Engineer: The binder covers a mostly helical surface on a MarR family transcriptional regulator from Sphingomonas sp. YR710, where aromatic and aliphatic patches lie between charged side chains.

The target sequence is: MGAKLTVLSRQLWLNFDQGVERAGLTRAKWSLIAAVARAPGTTQRVIATMLQVTEVTAGRMIDRLCADGYLERREDPQDRRAYRVHLTPAARPVLDQMSQTATIHTNAAFAGLEEEDLAKLEDILEIMSKNIAMFNQRMNQKNARAVRESANSEPEQLRGSPALK

The starting minibinder, 70 residues long, is: PPSPLDILQNDPTFLAGMVAFYRFLRQGGEEAKRRFNRRAREIDRLLDESEDDDADVRQYLNRFVAIVNR

Folding the sequences together gives this model.
């Protein structure tokens, strides 16, 4: 069961990317639009963190999409040295296309499942997630105690902590 | 080295996120939106706590959150 969940989860998360490329969207364009849509009015630094790129690279990406009309920079009224990045209305069709692609892929993956099946599946997965989190928390507390005890008697490091967080 | 339970912790949470996302795409509505956003925050926490940062999963999460909250 665990190996099947791993494969299914990865396939669901990654198959979306192939559908978007076939629709003619560039990864850079919709990744940046999605980041700004998620955090409207945020800074270039936050966007760089969200995309895991440098601030310089984020700045170039933002400048490009501003030039293309998808983004705009607005002056922060509380700090005129800061700029906030917003979507324009022209970004809406891109978000709609992302939604359409996601619908196609998820419909294929969940075909034949009723709403009651999906609700039950989500509940089962939540129970499993909580059980794993509680197990990892107990192991983390156990390792923290062992490290403290080692520091009081011998400077030896204990390995094998299944830390979650 | 990670145990089988360590491997599974990311699968149930991420797969639950996909199930909640699909339920939102089907139903719409504020309850489905709130449910998905709660799962998205849990996934964010797991990614932030992980030393093995999965940039692909984080990018996909941004896209799904953007779709749900558009």
């Amino acid at each position: 069961m665990g190996a099947k969940l791993t494969v299914l989860s990865r396939q669901l998360w990654l198959n979306f990317d192939q559908g978007v490329e076939r629709a003619g969207l560039t990864r850079a364009k919709w990744s940046l639009i999605a980041a700004v849509a998620r955090a409207p009015g945020t800074t270039q630094r936050v966007i760089a963190t969200m995309l895991q790129v440098t601030e310089v690279t984020a700045g170039r990406m933002i400048d490009r999409l501003c030039a293309d009309g998808y983004l705009e920079r607005r002056e922060d009224p509380q700090d005129r040295r800061a700029y906030r990045v917003h979507l324009t209305p022209a970004a809406r069709p891109v978000l709609d296309q992302m939604s359409q692609t996601a619908t196609i892929h998820t419909n294929a993956a969940f075909a034949g499942l009723e709403e009651e099946d999906l609700a039950k599946l989500e509940d089962i997965l939540e129970i499993m997630s909580k059980n794993i989190a509680m197990f990892n928390q107990r192991m983390n507390q156990k390792n923290a105690r062992a490290v403290r005890e080692s520091a009081n008697s011998e400077p030896e490091q204990l390995r094998g902590s299944p830390a979650l967080k | 080295p990670p145990s089988p339970l360590d491997i599974l912790q990311n699968d149930p949470t991420f797969l639950a996120g996909m199930v909640a996302f699909y339920r939102f795409l089907r139903q719409g509505g504020e309850e489905a939106k709130r449910r998905f956003n709660r799962r998205a925050r849990e996934i964010d926490r797991l990614l932030d706590e992980s030393e093995d940062d999965d940039a692909d999963v984080r990018q996909y999460l941004n896209r799904f959150v953007a779709i749900v909250n558009r």

Analyst: The structures and the effects on binding are all computed, not measured. Binder helix 1 lies along target Phe110, Leu118 and Leu125, helix 2 faces the acidic Glu122 and Glu126, and helix 3 covers Trp13, Phe16 and Met98.

Engineer: What happens when the binder takes tyrosine 60 to lysine and arginine 70 to histidine?

Analyst: Tyr60 rests against target Trp13 and Asp17, while Arg70 pairs with Asp96 and hydrogen-bonds to Ser99, close to Arg92. Predicted binding is far weaker, so the start remains the incumbent. The variant has no reliable placement. A charge beside Trp13 or the loss of the salt bridge could be responsible.

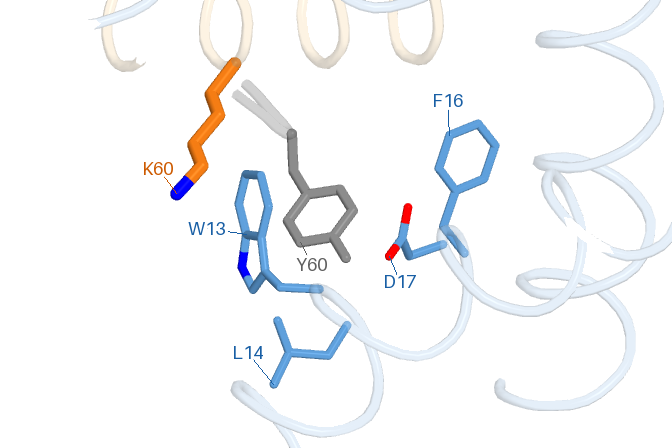
Tyrosine 60 to lysine is overlaid on the earlier pose near target Trp13 and Asp17, with the old side chain gray, the new orange and target residues blue. These views use one predicted model apiece and draw its polar contacts as dashes; the text counts only contacts that most of the models share.

Engineer: And aspartate 11 to threonine with arginine 39 to lysine?

Analyst: Asp11 hydrogen-bonds to target Thr6, and Arg39 bridges Glu122 and Glu126. Predicted affinity is about the same, and the incumbent stays. Thr11 still bonds to Thr6 and Lys39 still pairs with Glu126, which may preserve enough of the original chemistry.

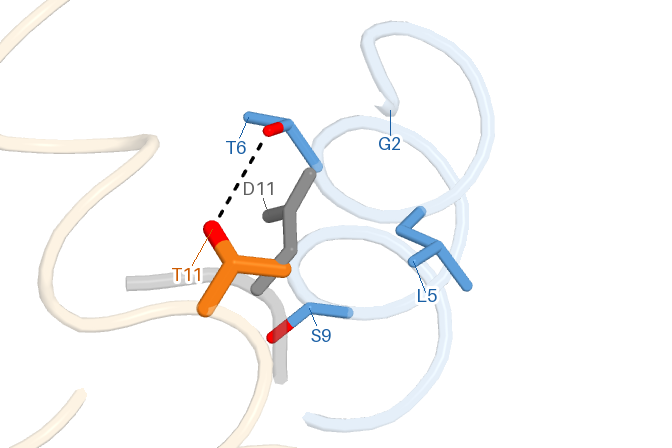
Aspartate 11 to threonine is shown beside target Leu5 and Thr6.

Engineer: What about arginine 26 to valine, glutamate 49 to tyrosine and tyrosine 60 to asparagine?

Analyst: Arg26 bonds to the backbone of target Leu113 and leans on Leu118, Glu49 has no lasting contact, and Tyr60 meets Trp13 and Asp17. The predicted effect is strongly negative, and nothing is kept. No dependable pose emerges, so the contacts cannot identify a cause.

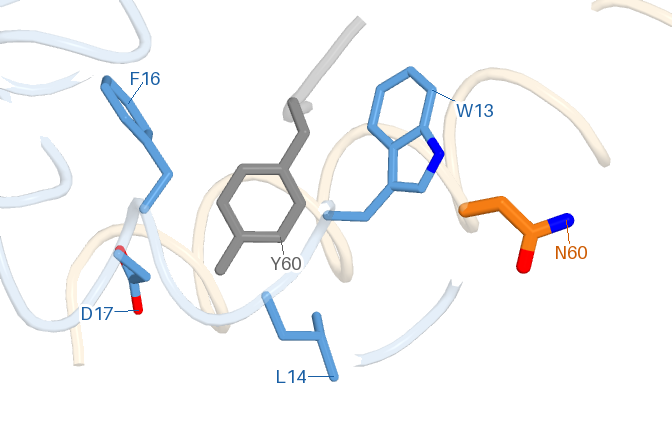
Tyrosine 60 to asparagine is overlaid on the earlier pose near target Trp13 and Asp17.

Engineer: How does arginine 26 to methionine fare with tyrosine 60 to phenylalanine?

Analyst: These again alter the residues touching target Leu113 and Trp13. The variant is a far poorer predicted binder and is dropped. Its placement is uncertain. Both substitutions remove hydrogen-bonding groups, but neither can be blamed individually.

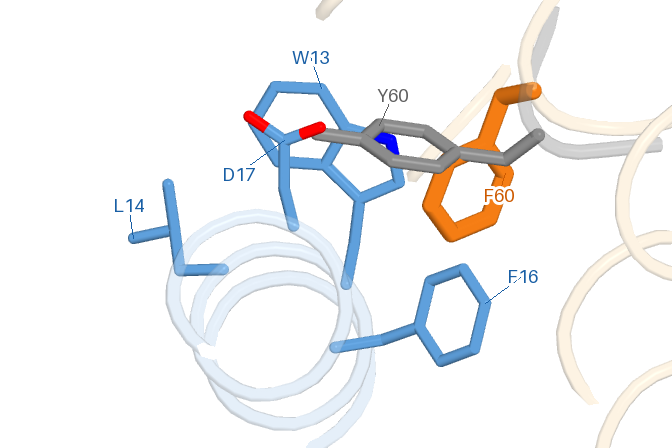
Tyrosine 60 to phenylalanine is shown with target Trp13, Phe16 and Asp17.

Engineer: What of proline 12 to leucine and aspartate 56 to asparagine?

Analyst: Pro12, in helix 1, contacts target Met128, Ser129 and Ile132, while Asp56, in helix 3, only grazes Arg27. Predicted affinity increases, making this the incumbent. Binder Leu12 trades Ile132 for target Leu5, and Asn56 hydrogen-bonds to Arg27. Either the longer hydrophobic reach or that bond could explain the gain.

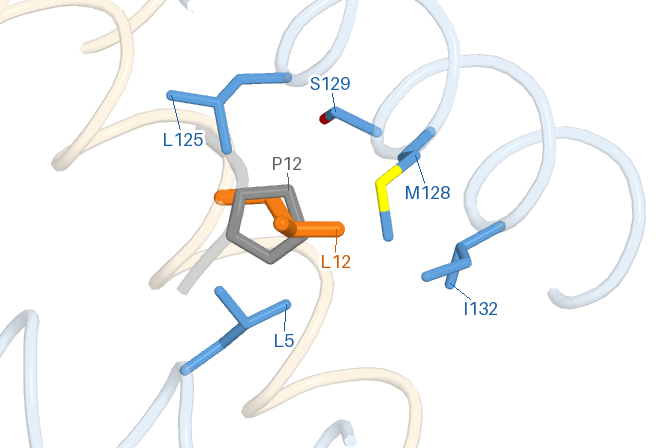
Proline 12 to leucine is shown among target Leu5, Met128 and Ser129.

Engineer: And methionine 18 to glycine, phenylalanine 21 to tyrosine and arginine 23 to leucine?

Analyst: Along helix 1, Met18 touches target Leu12 and Phe110, Phe21 covers Ala102 and Thr106, and Arg23 bridges Glu115 and Glu122. Predicted binding is much weaker, and the incumbent holds. Tyr21 keeps the same partners, but Gly18 scarcely reaches Phe110 and Leu23 cannot form salt bridges. Lost packing and charge pairing are plausible causes.

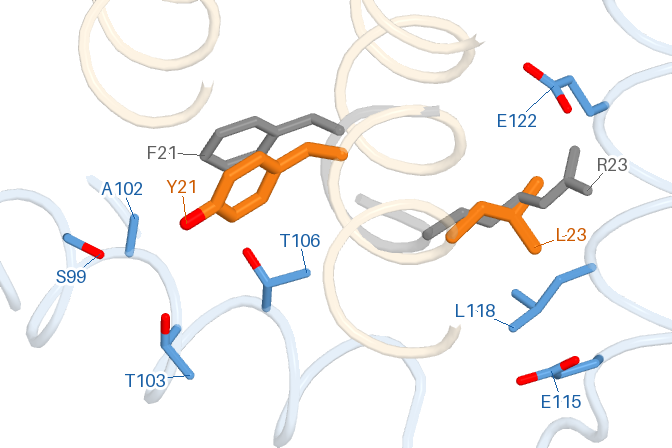
Arginine 23 to leucine and phenylalanine 21 to tyrosine appear with target Ala102, Thr106, Leu118 and Glu122.

Engineer: What follows from threonine 13 to serine and arginine 39 to proline?

Analyst: Thr13 bonds to target Ser129, and Arg39 pairs with Glu122 and Glu126. Predicted affinity decreases sharply, so neither is kept. Ser13 retains its bond, but Pro39 has no stable partner and the binder shifts. Proline removes the charge and probably disturbs helix 2.

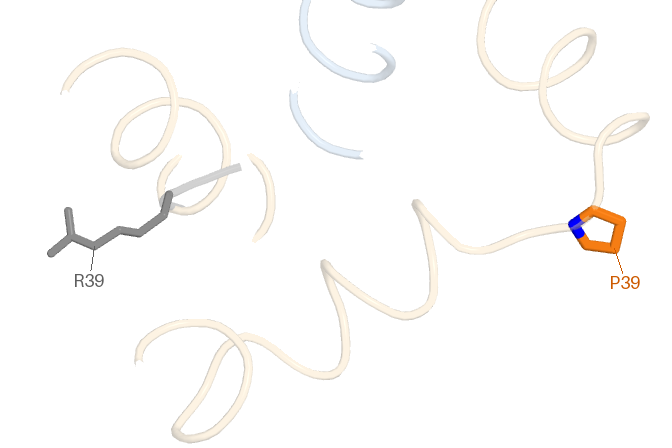
Arginine 39 to proline is shown with the old binder overlaid on the new pose.

Engineer: How about arginine 35 to alanine, aspartate 44 to glutamate and alanine 66 to asparagine?

Analyst: Arg35 brushes target Glu122, Asp44 pairs with target Arg38, and Ala66 sits on Ala34. The combination is expected to reduce affinity and is discarded. Ala35 loses contact, Glu44 keeps the salt bridge, and Asn66 bonds to the target backbone at Ala34 and Arg38. Neighboring binder Ile67 leaves target Met98, so asparagine may be too bulky here.

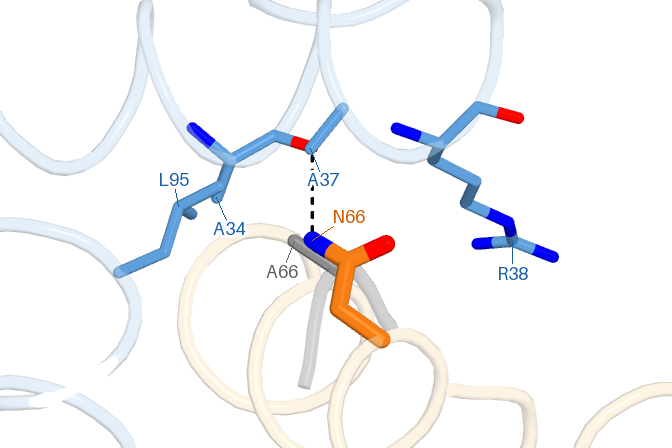
Alanine 66 to asparagine is shown against target Ala34, Ala37 and Arg38.

Engineer: And arginine 23 to tyrosine, asparagine 62 to phenylalanine and valine 65 to tyrosine?

Analyst: Arg23 bridges target Glu115 and Glu122, while Asn62 bonds to target Arg38 and Val65 lies against it. The predicted effect is negative and large, leaving the incumbent in place. Both new rings on helix 3 touch that arginine, but Tyr23 hardly meets Glu115. Aromatic packing apparently fails to replace the polar interactions.

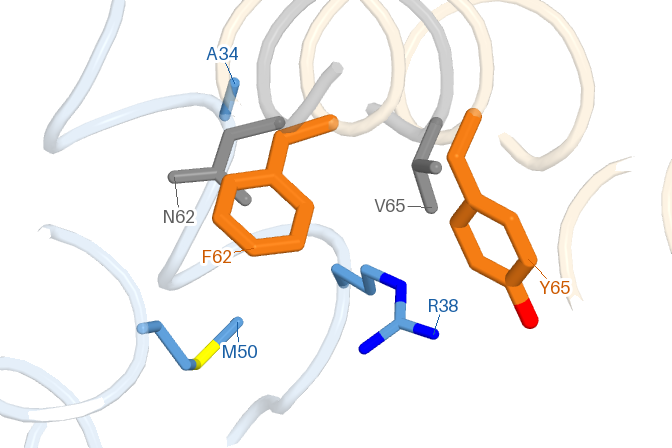
Asparagine 62 to phenylalanine and valine 65 to tyrosine appear near target Ala34, Arg38 and Met50.

Engineer: What do leucine 12 to isoleucine and phenylalanine 14 to asparagine do?

Analyst: Binder Leu12 contacts target Leu5, Met128 and Ser129, and Phe14 contacts Trp13. Predicted binding is essentially unchanged, and neither is adopted. Ile12 adds target Leu125, while Asn14 stays on Trp13 and bonds to Ser9, perhaps offsetting the missing ring.

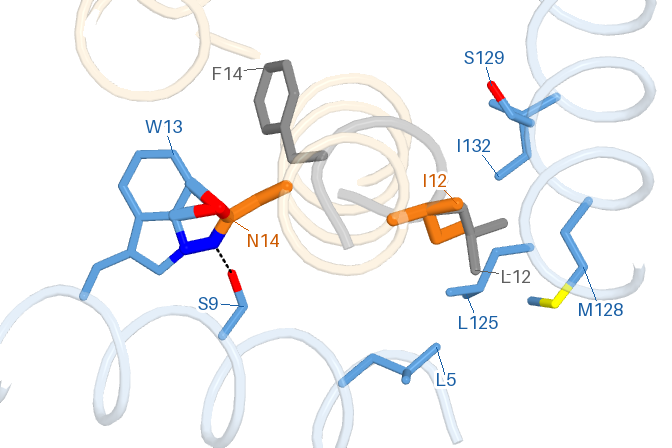
Leucine 12 to isoleucine and phenylalanine 14 to asparagine appear with target Ser9, Trp13, Leu125 and Met128.

Engineer: What about leucine 46 to arginine, tyrosine 60 to phenylalanine and arginine 63 to methionine?

Analyst: Leu46 has no regular partner, Tyr60 touches target Trp13, and Arg63 lies on Phe16 and Met98. This is a better predicted binder and becomes the incumbent. Arg46 pairs with target Glu126, Phe60 nestles among Trp13, Phe16 and Trp30, and Met63 meets Phe16, Trp30 and Met98. Nonpolar side chains probably suit that aromatic patch, though the salt bridge may also contribute. The earlier loss with Phe60 may therefore reflect its companion, Met26, or the different surrounding sequence.

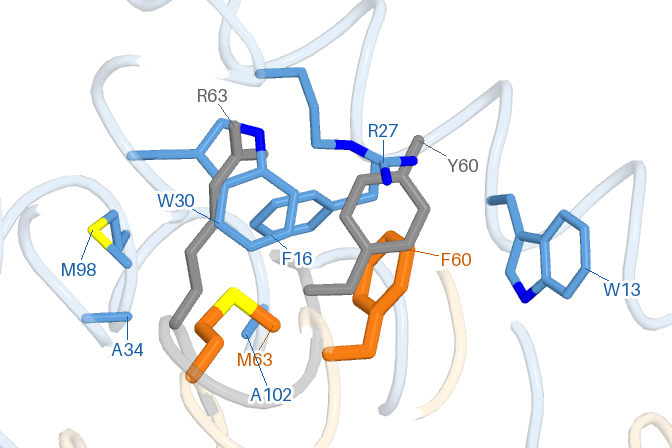
Arginine 63 to methionine and tyrosine 60 to phenylalanine appear among target Trp13, Phe16, Trp30 and Met98.

Engineer: And valine 19 to tyrosine with arginine 23 to proline?

Analyst: Val19 sits among target Phe110, Leu118, Leu121 and Glu122, a helical turn from the salt bridges of Arg23. Predicted affinity decreases, and the incumbent stays. Tyr19 still finds hydrophobic partners, but Pro23 has no steady contact. Lost charge pairing, a strained helix or crowding could each contribute.

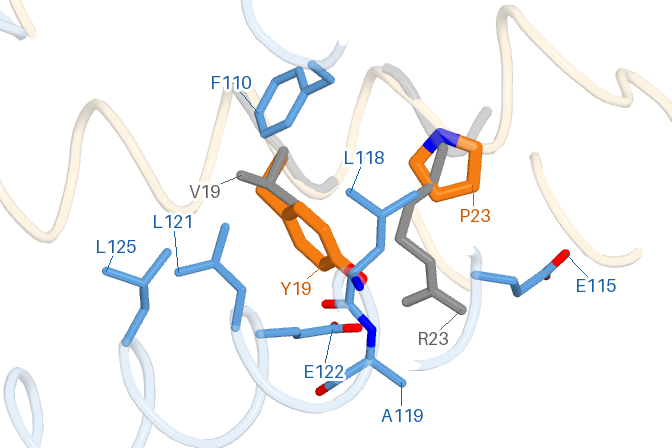
Valine 19 to tyrosine and arginine 23 to proline appear with target Phe110, Glu115, Leu121 and Glu122.

Engineer: How do threonine 13 to glutamine, leucine 15 to arginine and phenylalanine 60 to tryptophan fare?

Analyst: Thr13 bonds to target Ser129, Leu15 touches target Leu8 and Leu125, and Phe60 occupies the aromatic patch. The predicted effect is roughly neutral, so none carries forward. Gln13 only skims Ser129, but Arg15 bonds to target Leu5, Thr6 and Ser9, and Trp60 keeps the aromatic partners. Gains and losses may cancel.

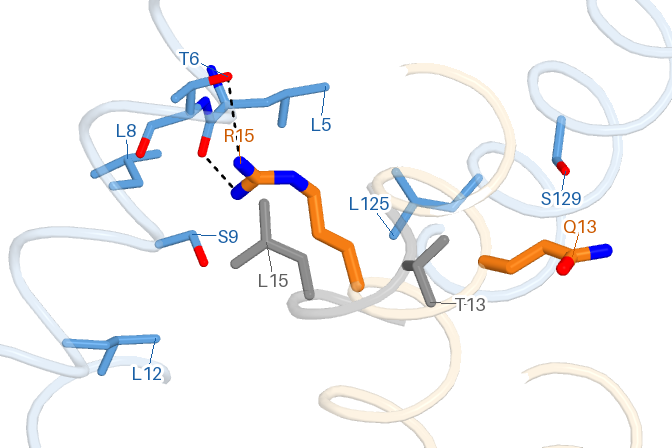
Leucine 15 to arginine and threonine 13 to glutamine appear near target Leu5, Thr6, Ser9 and Ser129.

Engineer: What of glutamine 9 to arginine and arginine 26 to glutamine?

Analyst: Gln9 lies on target Ile132 and Ala133 and bonds to Asn136, while Arg26 bonds to the Leu113 backbone. Predicted affinity holds about level, and the incumbent remains. Arg9 keeps the packing without the bond, and Gln26 bonds to target Asn107, suggesting that position 26 can manage without a charge.

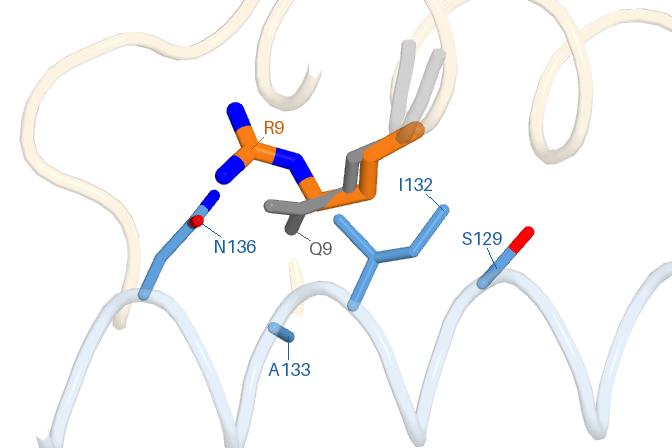
Glutamine 9 to arginine is shown beside target Ile132, Ala133 and Asn136.

Engineer: And alanine 16 to leucine, arginine 23 to lysine and arginine 58 to glutamine?

Analyst: Ala16 touches target Glu126, Arg23 bridges Glu115 and Glu122, and Arg58 touches Gln52. The variant is a comparable predicted binder and is not adopted. Leu16 adds target Leu125, and Gln58 adds Met50. Lys23 still pairs with Glu122, consistent with positive charge mattering there.

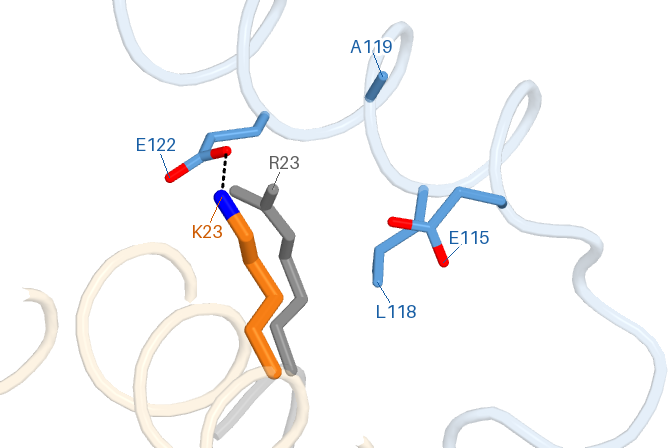
Arginine 23 to lysine is shown with target Glu115, Leu118 and Glu122.

Engineer: What happens with alanine 20 to methionine and isoleucine 67 to leucine?

Analyst: Ala20 just reaches target Glu122, and Ile67 rests on Met98 and Ser99. Little changes in predicted binding, and the incumbent stands. Met20 lies against Glu122, while Leu67 keeps the same partners, probably because its size and hydrophobicity match those of isoleucine.

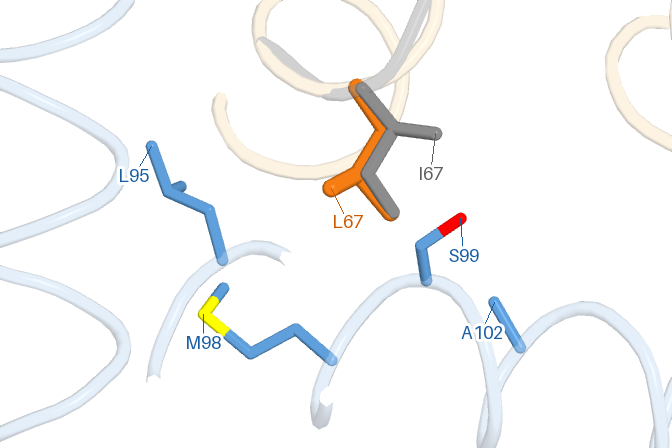
Isoleucine 67 to leucine is shown against target Met98 and Ser99.

Engineer: How about leucine 5 to methionine and asparagine 56 to tyrosine?

Analyst: Binder Leu5 touches target Phe135, while Asn56 contacts Trp13 and bonds to Arg27. Predicted affinity is similar, so neither is kept. Met5 adds target Ile132 and a backbone bond to Asn136, and Tyr56 retains both partners. Binder Arg39 loses salt bridges to target Asp123 and Glu126, possibly offsetting any gain.

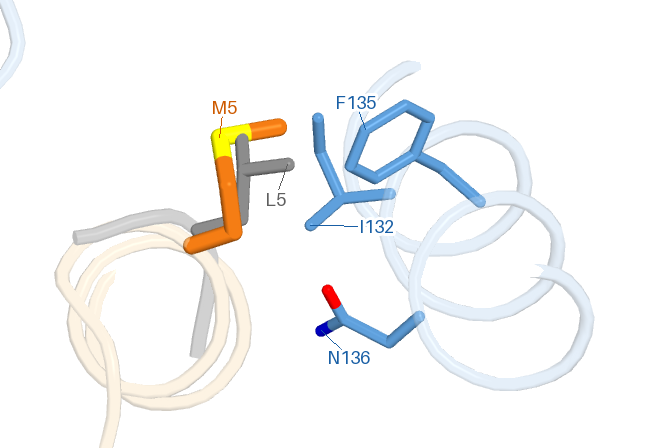
Leucine 5 to methionine is shown near target Ile132, Phe135 and Asn136.

Engineer: Which design is best overall?

Analyst: It is the incumbent carrying proline 12 to leucine, leucine 46 to arginine, aspartate 56 to asparagine, tyrosine 60 to phenylalanine and arginine 63 to methionine. Its predicted binding is far stronger than the start's, and its interface is modelled with confidence.

Its sequence is: PPSPLDILQNDLTFLAGMVAFYRFLRQGGEEAKRRFNRRAREIDRRLDESEDDDANVRQFLNMFVAIVNR

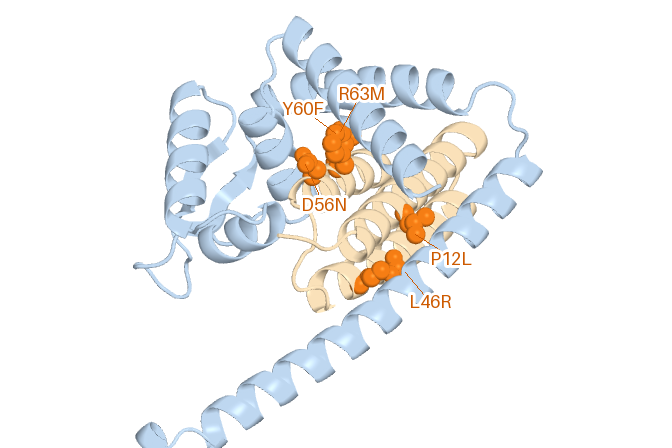
The whole final complex shows the target pale blue and the binder pale orange, with side chains that differ from the start as orange spheres.

Engineer: What does this target want from a binder?

Analyst: The predictions favor hydrophobic packing bordered by matched charges, although every substitution comes with others, so individual roles are inferred. On helix 1, that means aliphatic side chains at 12, 18 and 19, with rings at 21 and 22 over target Thr106. On helix 3, it means an aromatic at 60 and methionine at 63 against target Trp13, Phe16 and Trp30, a small residue at 66, and isoleucine or leucine at 67.

Around that core, they favor positive charges at binder 23, 39 and 46 facing the target's Glu115, Glu122 and Glu126, and hydrogen-bonding side chains at 26, 56 and 62. They disfavor variants with proline at 23 or 39, glycine at 18, an uncharged residue at 23, or lysine or asparagine at 60.